Design review of a minibinder against a NIPSNAP domain-containing protein

The target was a NIPSNAP domain-containing protein from Actinomycetes, or possibly one domain of it.

Target sequence: MLAELRTYTLTADGREPMLRQFEEVSRPIFADIGIVVHGPWLRSLKKGEVFVYVAEFDSPDDRDAKWAAFREHPDWVQAQAREAASGSPGPIAAMETVELSR

Starting binder: SEEEREEEALEILLDILESMRAAARRGDDDDDDEEYYVFGSDASVDPLYELVRRVLRRRRRRRGEEEEEEAP

Co-folded model of the target and the binder:
């Protein structure tokens, strides 16, 4: 088992758009592809608000394949195109990923 | 630095997991947004918590820092 910690630093107005995107777009895609997810969690830190979740995979190859499938998923591509067309910078200011393995 | 950002992310997750474990011990589980379920064991976050602790200790040891917080 391989887990991947994903931590997103949000823009000042990013909380609600991020929650909406996660619940309405990302979570259905995770279920469709078979990505096991824990969270999400929100924390208000001195440097800004962070959005946190953990994804589980069977192996590094499984992770790479499933993230590739996520990035090319039609619903994800459509969601990203709509955000780009809106002219809004989106809810995420920064992202960190950390691999969790034995 | 990159290592510092990664370690901070691990500490944030550890704090989240500690809060969930503390709430579970009190038995005052609360509302509907606690429906995210940790799979892989007895429906608890303990395996993920132990993994995060192990990873963080390993990173600190490689940097040569003392584990002073373990003293309690």
């Amino acid at each position: 088992m391989l887990a991947e910690l994903r931590t997103y630093t949000l823009t000042a107005d990013g909380r609600e758009p991020m929650l909406r995107q996660f619940e309405e777009v990302s979570r259905p895609i995770f279920a469709d592809i078979g990505i096991v997810v824990h969270g999400p969690w929100l924390r208000s830190l001195k440097k800004g608000e962070v959005f946190v979740y953990v994804a589980e995979f069977d192996s590094p190859d499984d992770r790479d394949a499933k993230w590739a499938a996520f990035r090319e998923h039609p619903d994800w591509v459509q969601a990203q195109a709509r955000e780009a067309a809106s002219g809004s910078p989106g809810p995420i200011a920064a992202m960190e990923t950390v691999e969790l393995s034995r | 630095s990159e290592e510092e950002r990664e370690e901070e992310a691990l500490e944030i997750l550890l704090d989240i997991l500690e809060s969930m474990r503390a709430a579970a011990r009190r038995g005052d589980d609360d509302d509907d947004d606690e429906e995210y379920y940790v799979f892989g064991s007895d429906a608890s976050v303990d395996p993920l918590y132990e993994l995060v602790r192990r990873v963080l200790r390993r990173r600190r040891r490689r940097r040569g820092e003392e584990e002073e917080e373990e003293a309690p």

All structures and outcomes described here are computed predictions, and none was checked by experiment.

The first mutant of the starting binder was I12L+I16W+S19W+V38S. In the binder's first helix, Ile12 had rested on target Leu45, Ile16 had packed against target Trp41, Arg43 and Val52, and Ser19 had grazed that arginine. Val38, on the binder's strand, had no steady partner. The mutant was predicted to bind far worse and could not be placed reliably on the target. Tryptophan may have been too bulky for the space Ile16 filled.

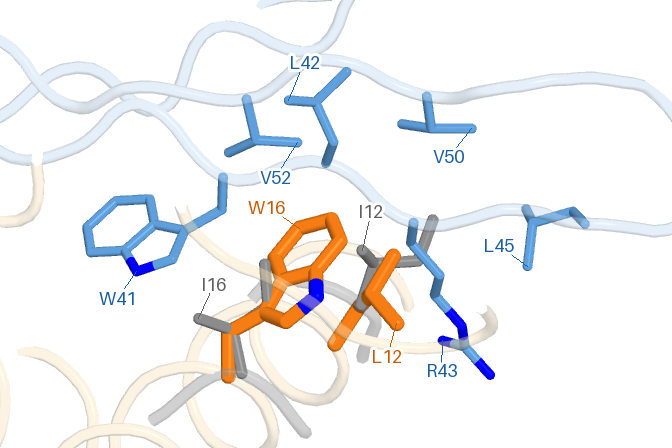
I16W and I12L beside target Trp41, Arg43, Leu45 and Val52, with old side chains gray, new ones orange and target residues blue. Here and below, any dashes link polar atoms that lie close in one sampled model; the text counts only contacts that most of the models share.

E6L+E8L+I12T+V55E replaced Glu6, which lay against target Val98, and Glu8, which formed a salt bridge with target Lys47. It also changed Ile12, on target Leu45, and third-helix Val55, on target Leu100. Computed binding went down sharply, leaving no dependable pose. Putting a charge against the nonpolar target Leu100 was one plausible cause.

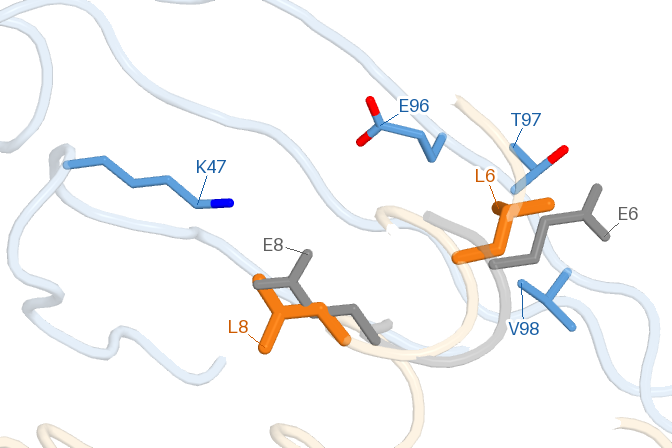
E6L and E8L near target Lys47, Glu96 and Val98.

In R5E+Y37L, Arg5 of the first helix had formed a salt bridge with target Glu96, while Tyr37 on the strand had no lasting contact. Predicted binding stayed about the same. Glu5 now sat near the like charge of target Glu96, Leu37 brushed target Leu19 and Pro40, and binder Leu48 reached target His38. The salt bridge seemed dispensable, unless these small gains offset its loss.

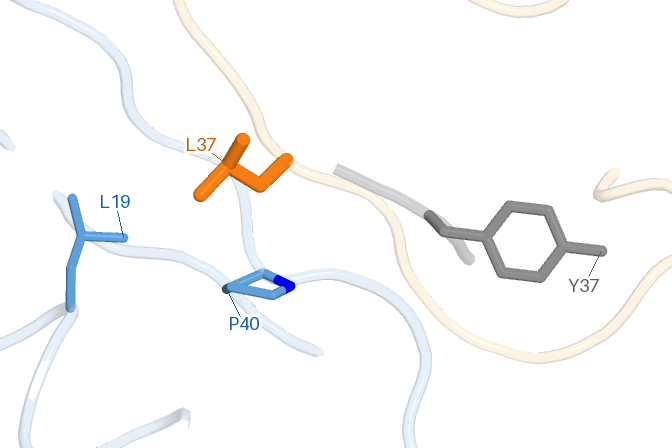
Y37L near target Leu19 and Pro40, with the old binder laid onto the new pose.

Y37L+F39M paired the same strand mutation with a change at loop residue Phe39, which had only skimmed target His38. Computed binding was essentially unchanged. Neither new side chain held a steady contact, suggesting that this stretch contributed little in the starting binder.

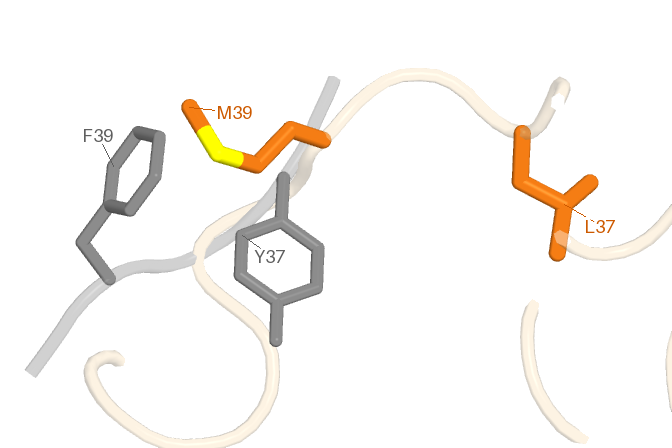
F39M and Y37L, with the old binder laid onto the new pose and no target residue close enough to draw.

Y36I+L48M changed Tyr36, a strand residue without a stable partner, and Leu48, which met target Val54 from the third helix. The mutant was predicted to bind about as well as the parent and was not kept. Met48 covered target His38 and Val54, and Ile36 lightly touched target Leu42 and Arg43. Binder Tyr37 and Phe39 settled against target Leu42, the tyrosine adding a backbone hydrogen bond. Why these extra contacts brought no gain was unclear.

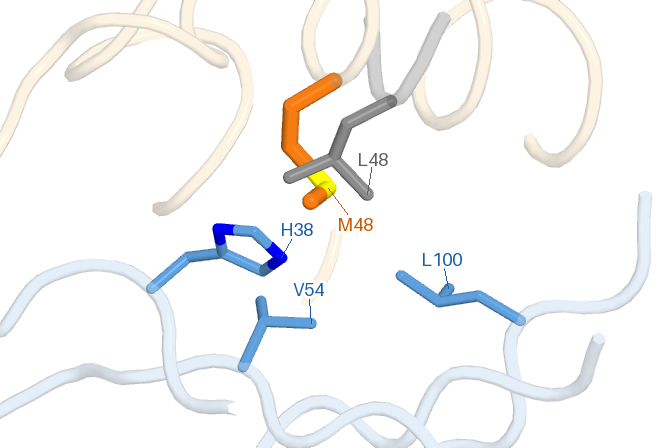
L48M among target His38, Val54 and Leu100.

L10V+L48V shortened two helical leucines, Leu10 on target Val98 and Leu48 on target Val54. Computed binding fell steeply, and no trustworthy complex emerged. Valine reaches less far than leucine or the methionine tolerated at position 48, and it suits a helix less well, so either packing or folding may have suffered.

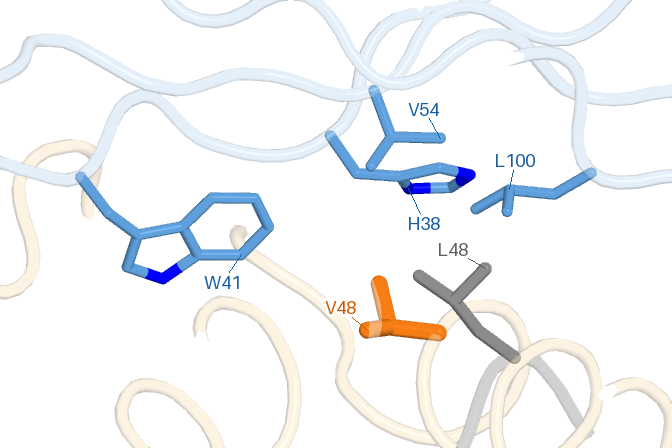
L48V with target His38, Trp41, Val54 and Leu100.

A9L+Y36L was again made from the starting binder. Ala9, in the first helix, had scarcely reached target Leu5, Thr7 and Val98, and Tyr36 had no regular contact. This mutant was predicted to bind better and became the parent. Leu9 packed against target Thr7, Glu96 and Val98, while Leu36 grazed target Trp41 and Leu42. Binder Leu10 and Leu17 gained contact with target Leu100 and Trp41 respectively, and binder Tyr37 made its backbone bond to target Leu42. Binder Glu8 and Ile12 lost their partners. Leucine probably filled space that alanine had left over the target's sheet, although Y36L may have contributed.

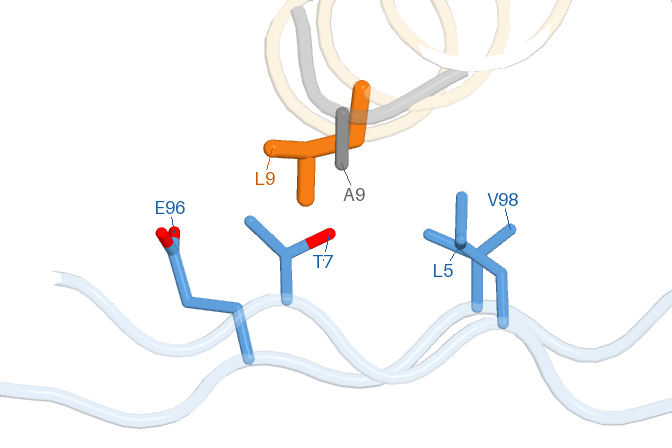
A9L facing target Leu5, Thr7, Glu96 and Val98.

L9Q+L17Y+V38Y+L48S replaced four nonpolar residues. Leu9 had covered target Thr7, Glu96 and Val98, Leu17 and Val38 had leaned on target Trp41, and Leu48 had met target His38 and Val54. The mutant was predicted to bind much worse, with no reliable placement. Polar glutamine and serine likely weakened the hydrophobic face, and the tyrosines may have crowded the target tryptophan.

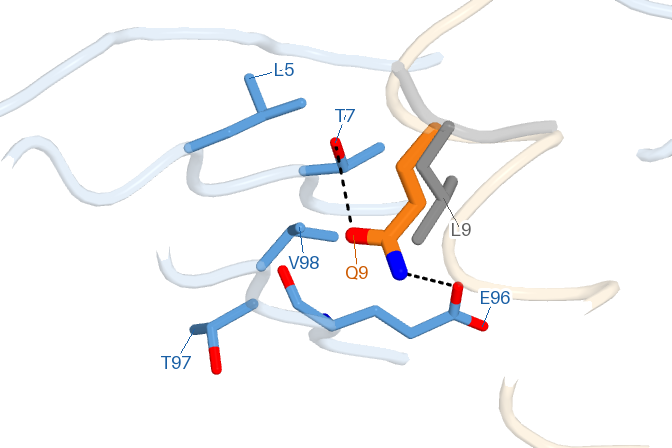
L9Q beside target Leu5, Thr7, Glu96 and Val98.

In L13F+A22R+E35D+V38A, first-helix Leu13 had sat against target Leu5, Trp41 and Val54, and Ala22 had no steady contact. Second-helix Glu35 had brushed target Leu42, Arg43 and Ser44, and Val38 had rested on target Trp41. Computed binding went up, and all four mutations were carried forward. Phe13 kept the leucine's partners and added target Val52. Asp35 lay against target Ser44 and formed a backbone hydrogen bond with it, while Arg22 stayed free and Ala38 made only faint contact. Binder Ile12 regained target Leu45 and binder Ser44 met target His38, though binder Leu10 and Leu17 lost their recent gains. The aromatic ring's fuller fit and the extra backbone pairing were both plausible reasons.

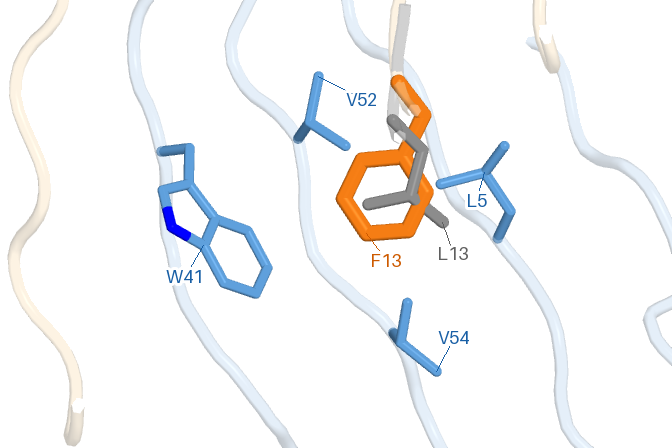
L13F among target Leu5, Trp41, Val52 and Val54.

I16R+S19E+S44Y+R58Q altered Ile16, on target Trp41 and Arg43, and Ser19, at the fringe of that arginine. In the third helix, binder Ser44 had touched target His38, and Arg58 had hydrogen-bonded to the backbone of target Ser101 and Arg102. Computed binding dropped heavily, and the pose became uncertain. Arg16 would have put a positive charge beside target Arg43 in place of nonpolar packing, one of several possible causes.

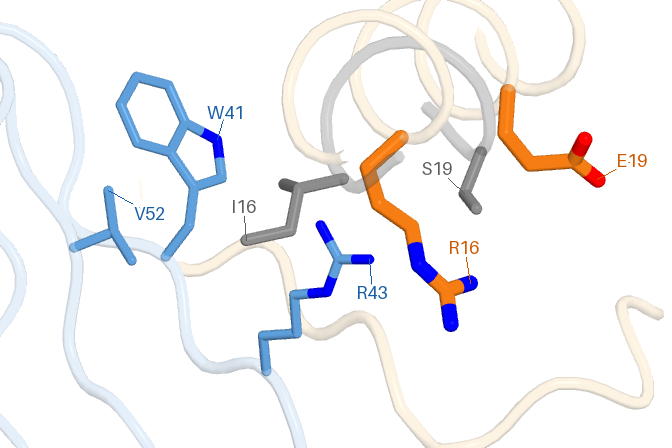
I16R and S19E near target Trp41, Arg43 and Val52.

L9Y+Y37F+G40Q+L51H changed Leu9, over target Thr7, Glu96 and Val98, and Tyr37, which touched target Arg15 and bonded to the backbone of target Leu42. Loop residue Gly40 had skimmed target Gly39 and Pro40, and Leu51 had lain on target Leu100. The mutant was predicted to bind far worse and gave no credible pose. Tyrosine may have overfilled position 9, or histidine may have been too polar for target Leu100.

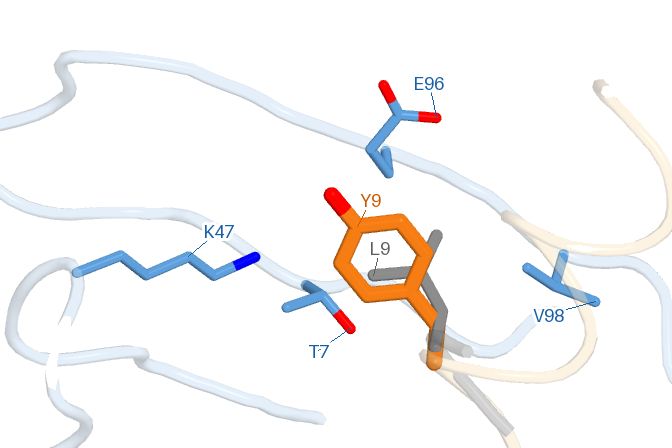
L9Y with target Thr7, Lys47, Glu96 and Val98.

A24R+S44A changed first-helix Ala24, which had no stable contact, and binder Ser44, which rested on target His38. The mutant was predicted to bind better and became the parent. Arg24 found no partner and Ala44 kept the same one, so the contacts did not explain the gain. Alanine's stronger preference for helices may have steadied the third helix.

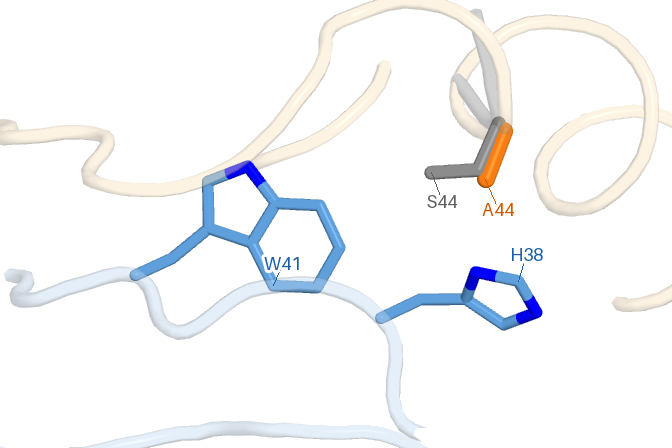
S44A beside target His38 and Trp41.

In L9E+I16V+D32Q+A44L, Leu9 had covered target Thr7, Glu96 and Val98, and Ile16 had met target Trp41, Arg43 and Val52. Second-helix Asp32 had no partner, and Ala44 had touched target His38. Computed binding went far down. Glu9 formed a salt bridge with target Lys47 but left target Thr7, and Val16 no longer reached target Val52. Gln32 stayed free and Leu44 kept target His38, while binder Leu48 shifted from target His38 and Val54 to Trp41. Binder Arg22 also approached the like-charged target Arg43. The new salt bridge apparently could not repay the disturbed packing.

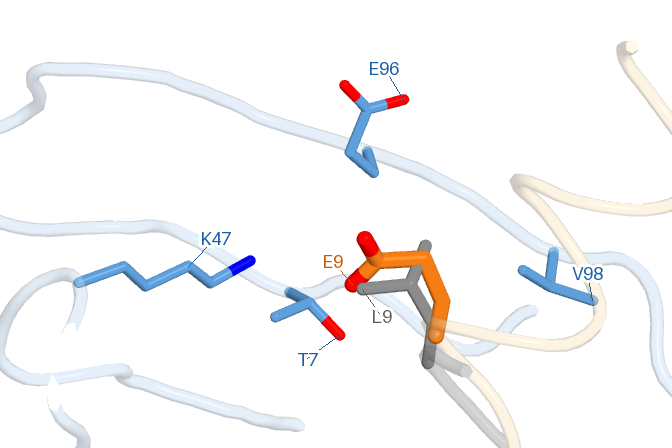
L9E near target Thr7, Lys47, Glu96 and Val98.

M20S+G40E replaced first-helix Met20, which lay on target Trp41, and Gly40, which grazed target Arg27, Gly39 and Pro40. The mutant was predicted to bind worse. Ser20 hardly reached the tryptophan, whereas Glu40 met target His38 and Trp41 and hydrogen-bonded to the backbone of target Gly39. Despite other new contacts, binder Phe39 lost target Leu42 and binder Ala44 lost target His38. Losing the methionine's cover or rearranging the loop could have been responsible.

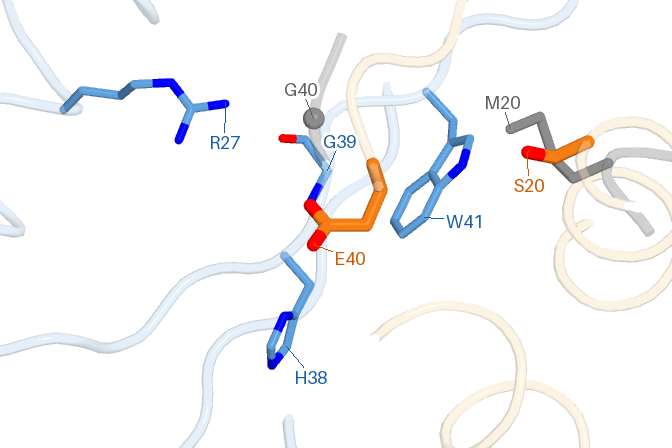
G40E and M20S around target Arg27, His38, Gly39 and Trp41.

L9A+V45A restored alanine where Leu9 had packed against target Thr7, Glu96 and Val98, and trimmed third-helix Val45, which had just brushed target Trp41. Computed binding went down. Ala9 made only glancing contacts and Ala45 no steady ones, although binder Glu8 recovered its salt bridge with target Lys47 and binder Ser19 hydrogen-bonded to target Arg43. This supported a packing role for Leu9, without ruling out a cost from V45A.

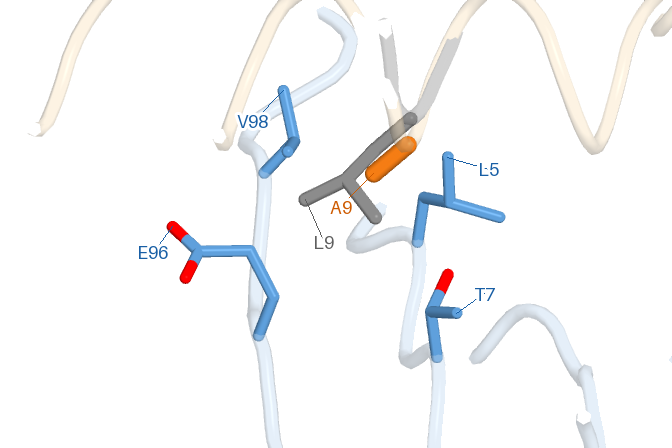
L9A facing target Leu5, Thr7, Glu96 and Val98.

E6M+I16S+D32G+L48E changed Glu6, on target Val98, and Ile16, on target Trp41, Arg43 and Val52, along with the unpartnered Asp32 and with Leu48, on target His38 and Val54. The mutant was predicted to bind much worse, and its position on the target was unresolved. Serine and glutamate probably stripped hydrophobic packing from the first and third helices at once.

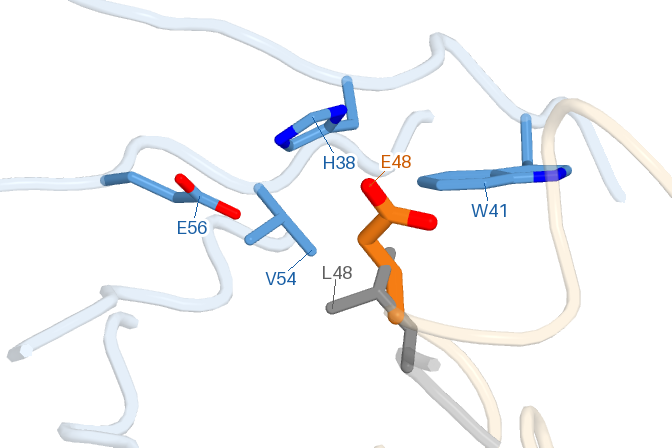
L48E among target His38, Trp41, Val54 and Glu56.

The best design was the parent established by A24R+S44A. It carried A9L+L13F+A22R+A24R+E35D+Y36L+V38A+S44A and was predicted to bind far better than the starting binder, with a confidently modelled interface.

Final binder: SEEEREEELLEIFLDILESMRRARRRGDDDDDDEDLYAFGSDAAVDPLYELVRRVLRRRRRRRGEEEEEEAP

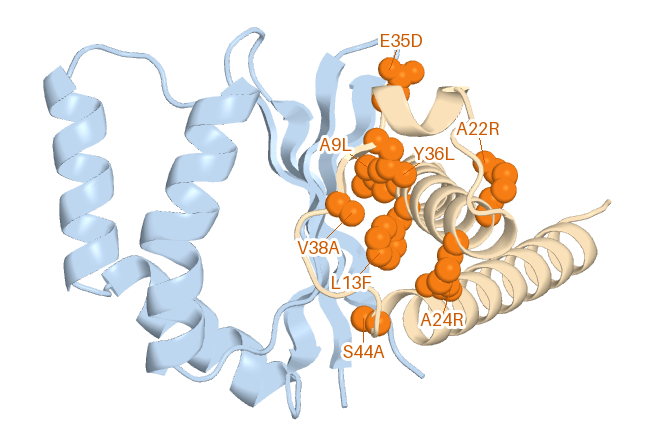
The whole final complex, with the target pale blue, the binder pale orange and side chains that differ from the start as orange spheres.

The predictions favored a closely fitted nonpolar face over the target's sheet. In the binder's first helix, that meant leucine at 9 over target Thr7 and Val98, phenylalanine at 13 among target Leu5, Trp41, Val52 and Val54, and Ile16 and Met20 against target Trp41, supported by binder Leu10 and Ile12. In the third helix, it meant alanine at 44 against target His38, leucine or possibly methionine at 48 on target Val54, and Leu51 and Val55 on target Leu100. Binder Asp35, Tyr37 and Phe39 added backbone hydrogen bonds to target Ser44, Leu42 and Pro40 respectively. Binder Arg5 and Asp15 formed salt bridges with target Glu96 and Arg43, though the salt bridges that were varied seemed to matter less than packing.

The predictions disfavored mutants with polar or charged residues at binder positions 9, 16, 20, 48, 51 or 55, large aromatics at 9 or 16, or shortened side chains at 9, 10, 16 or 48. Because the mutations came in groups, each of these preferences remained an inference.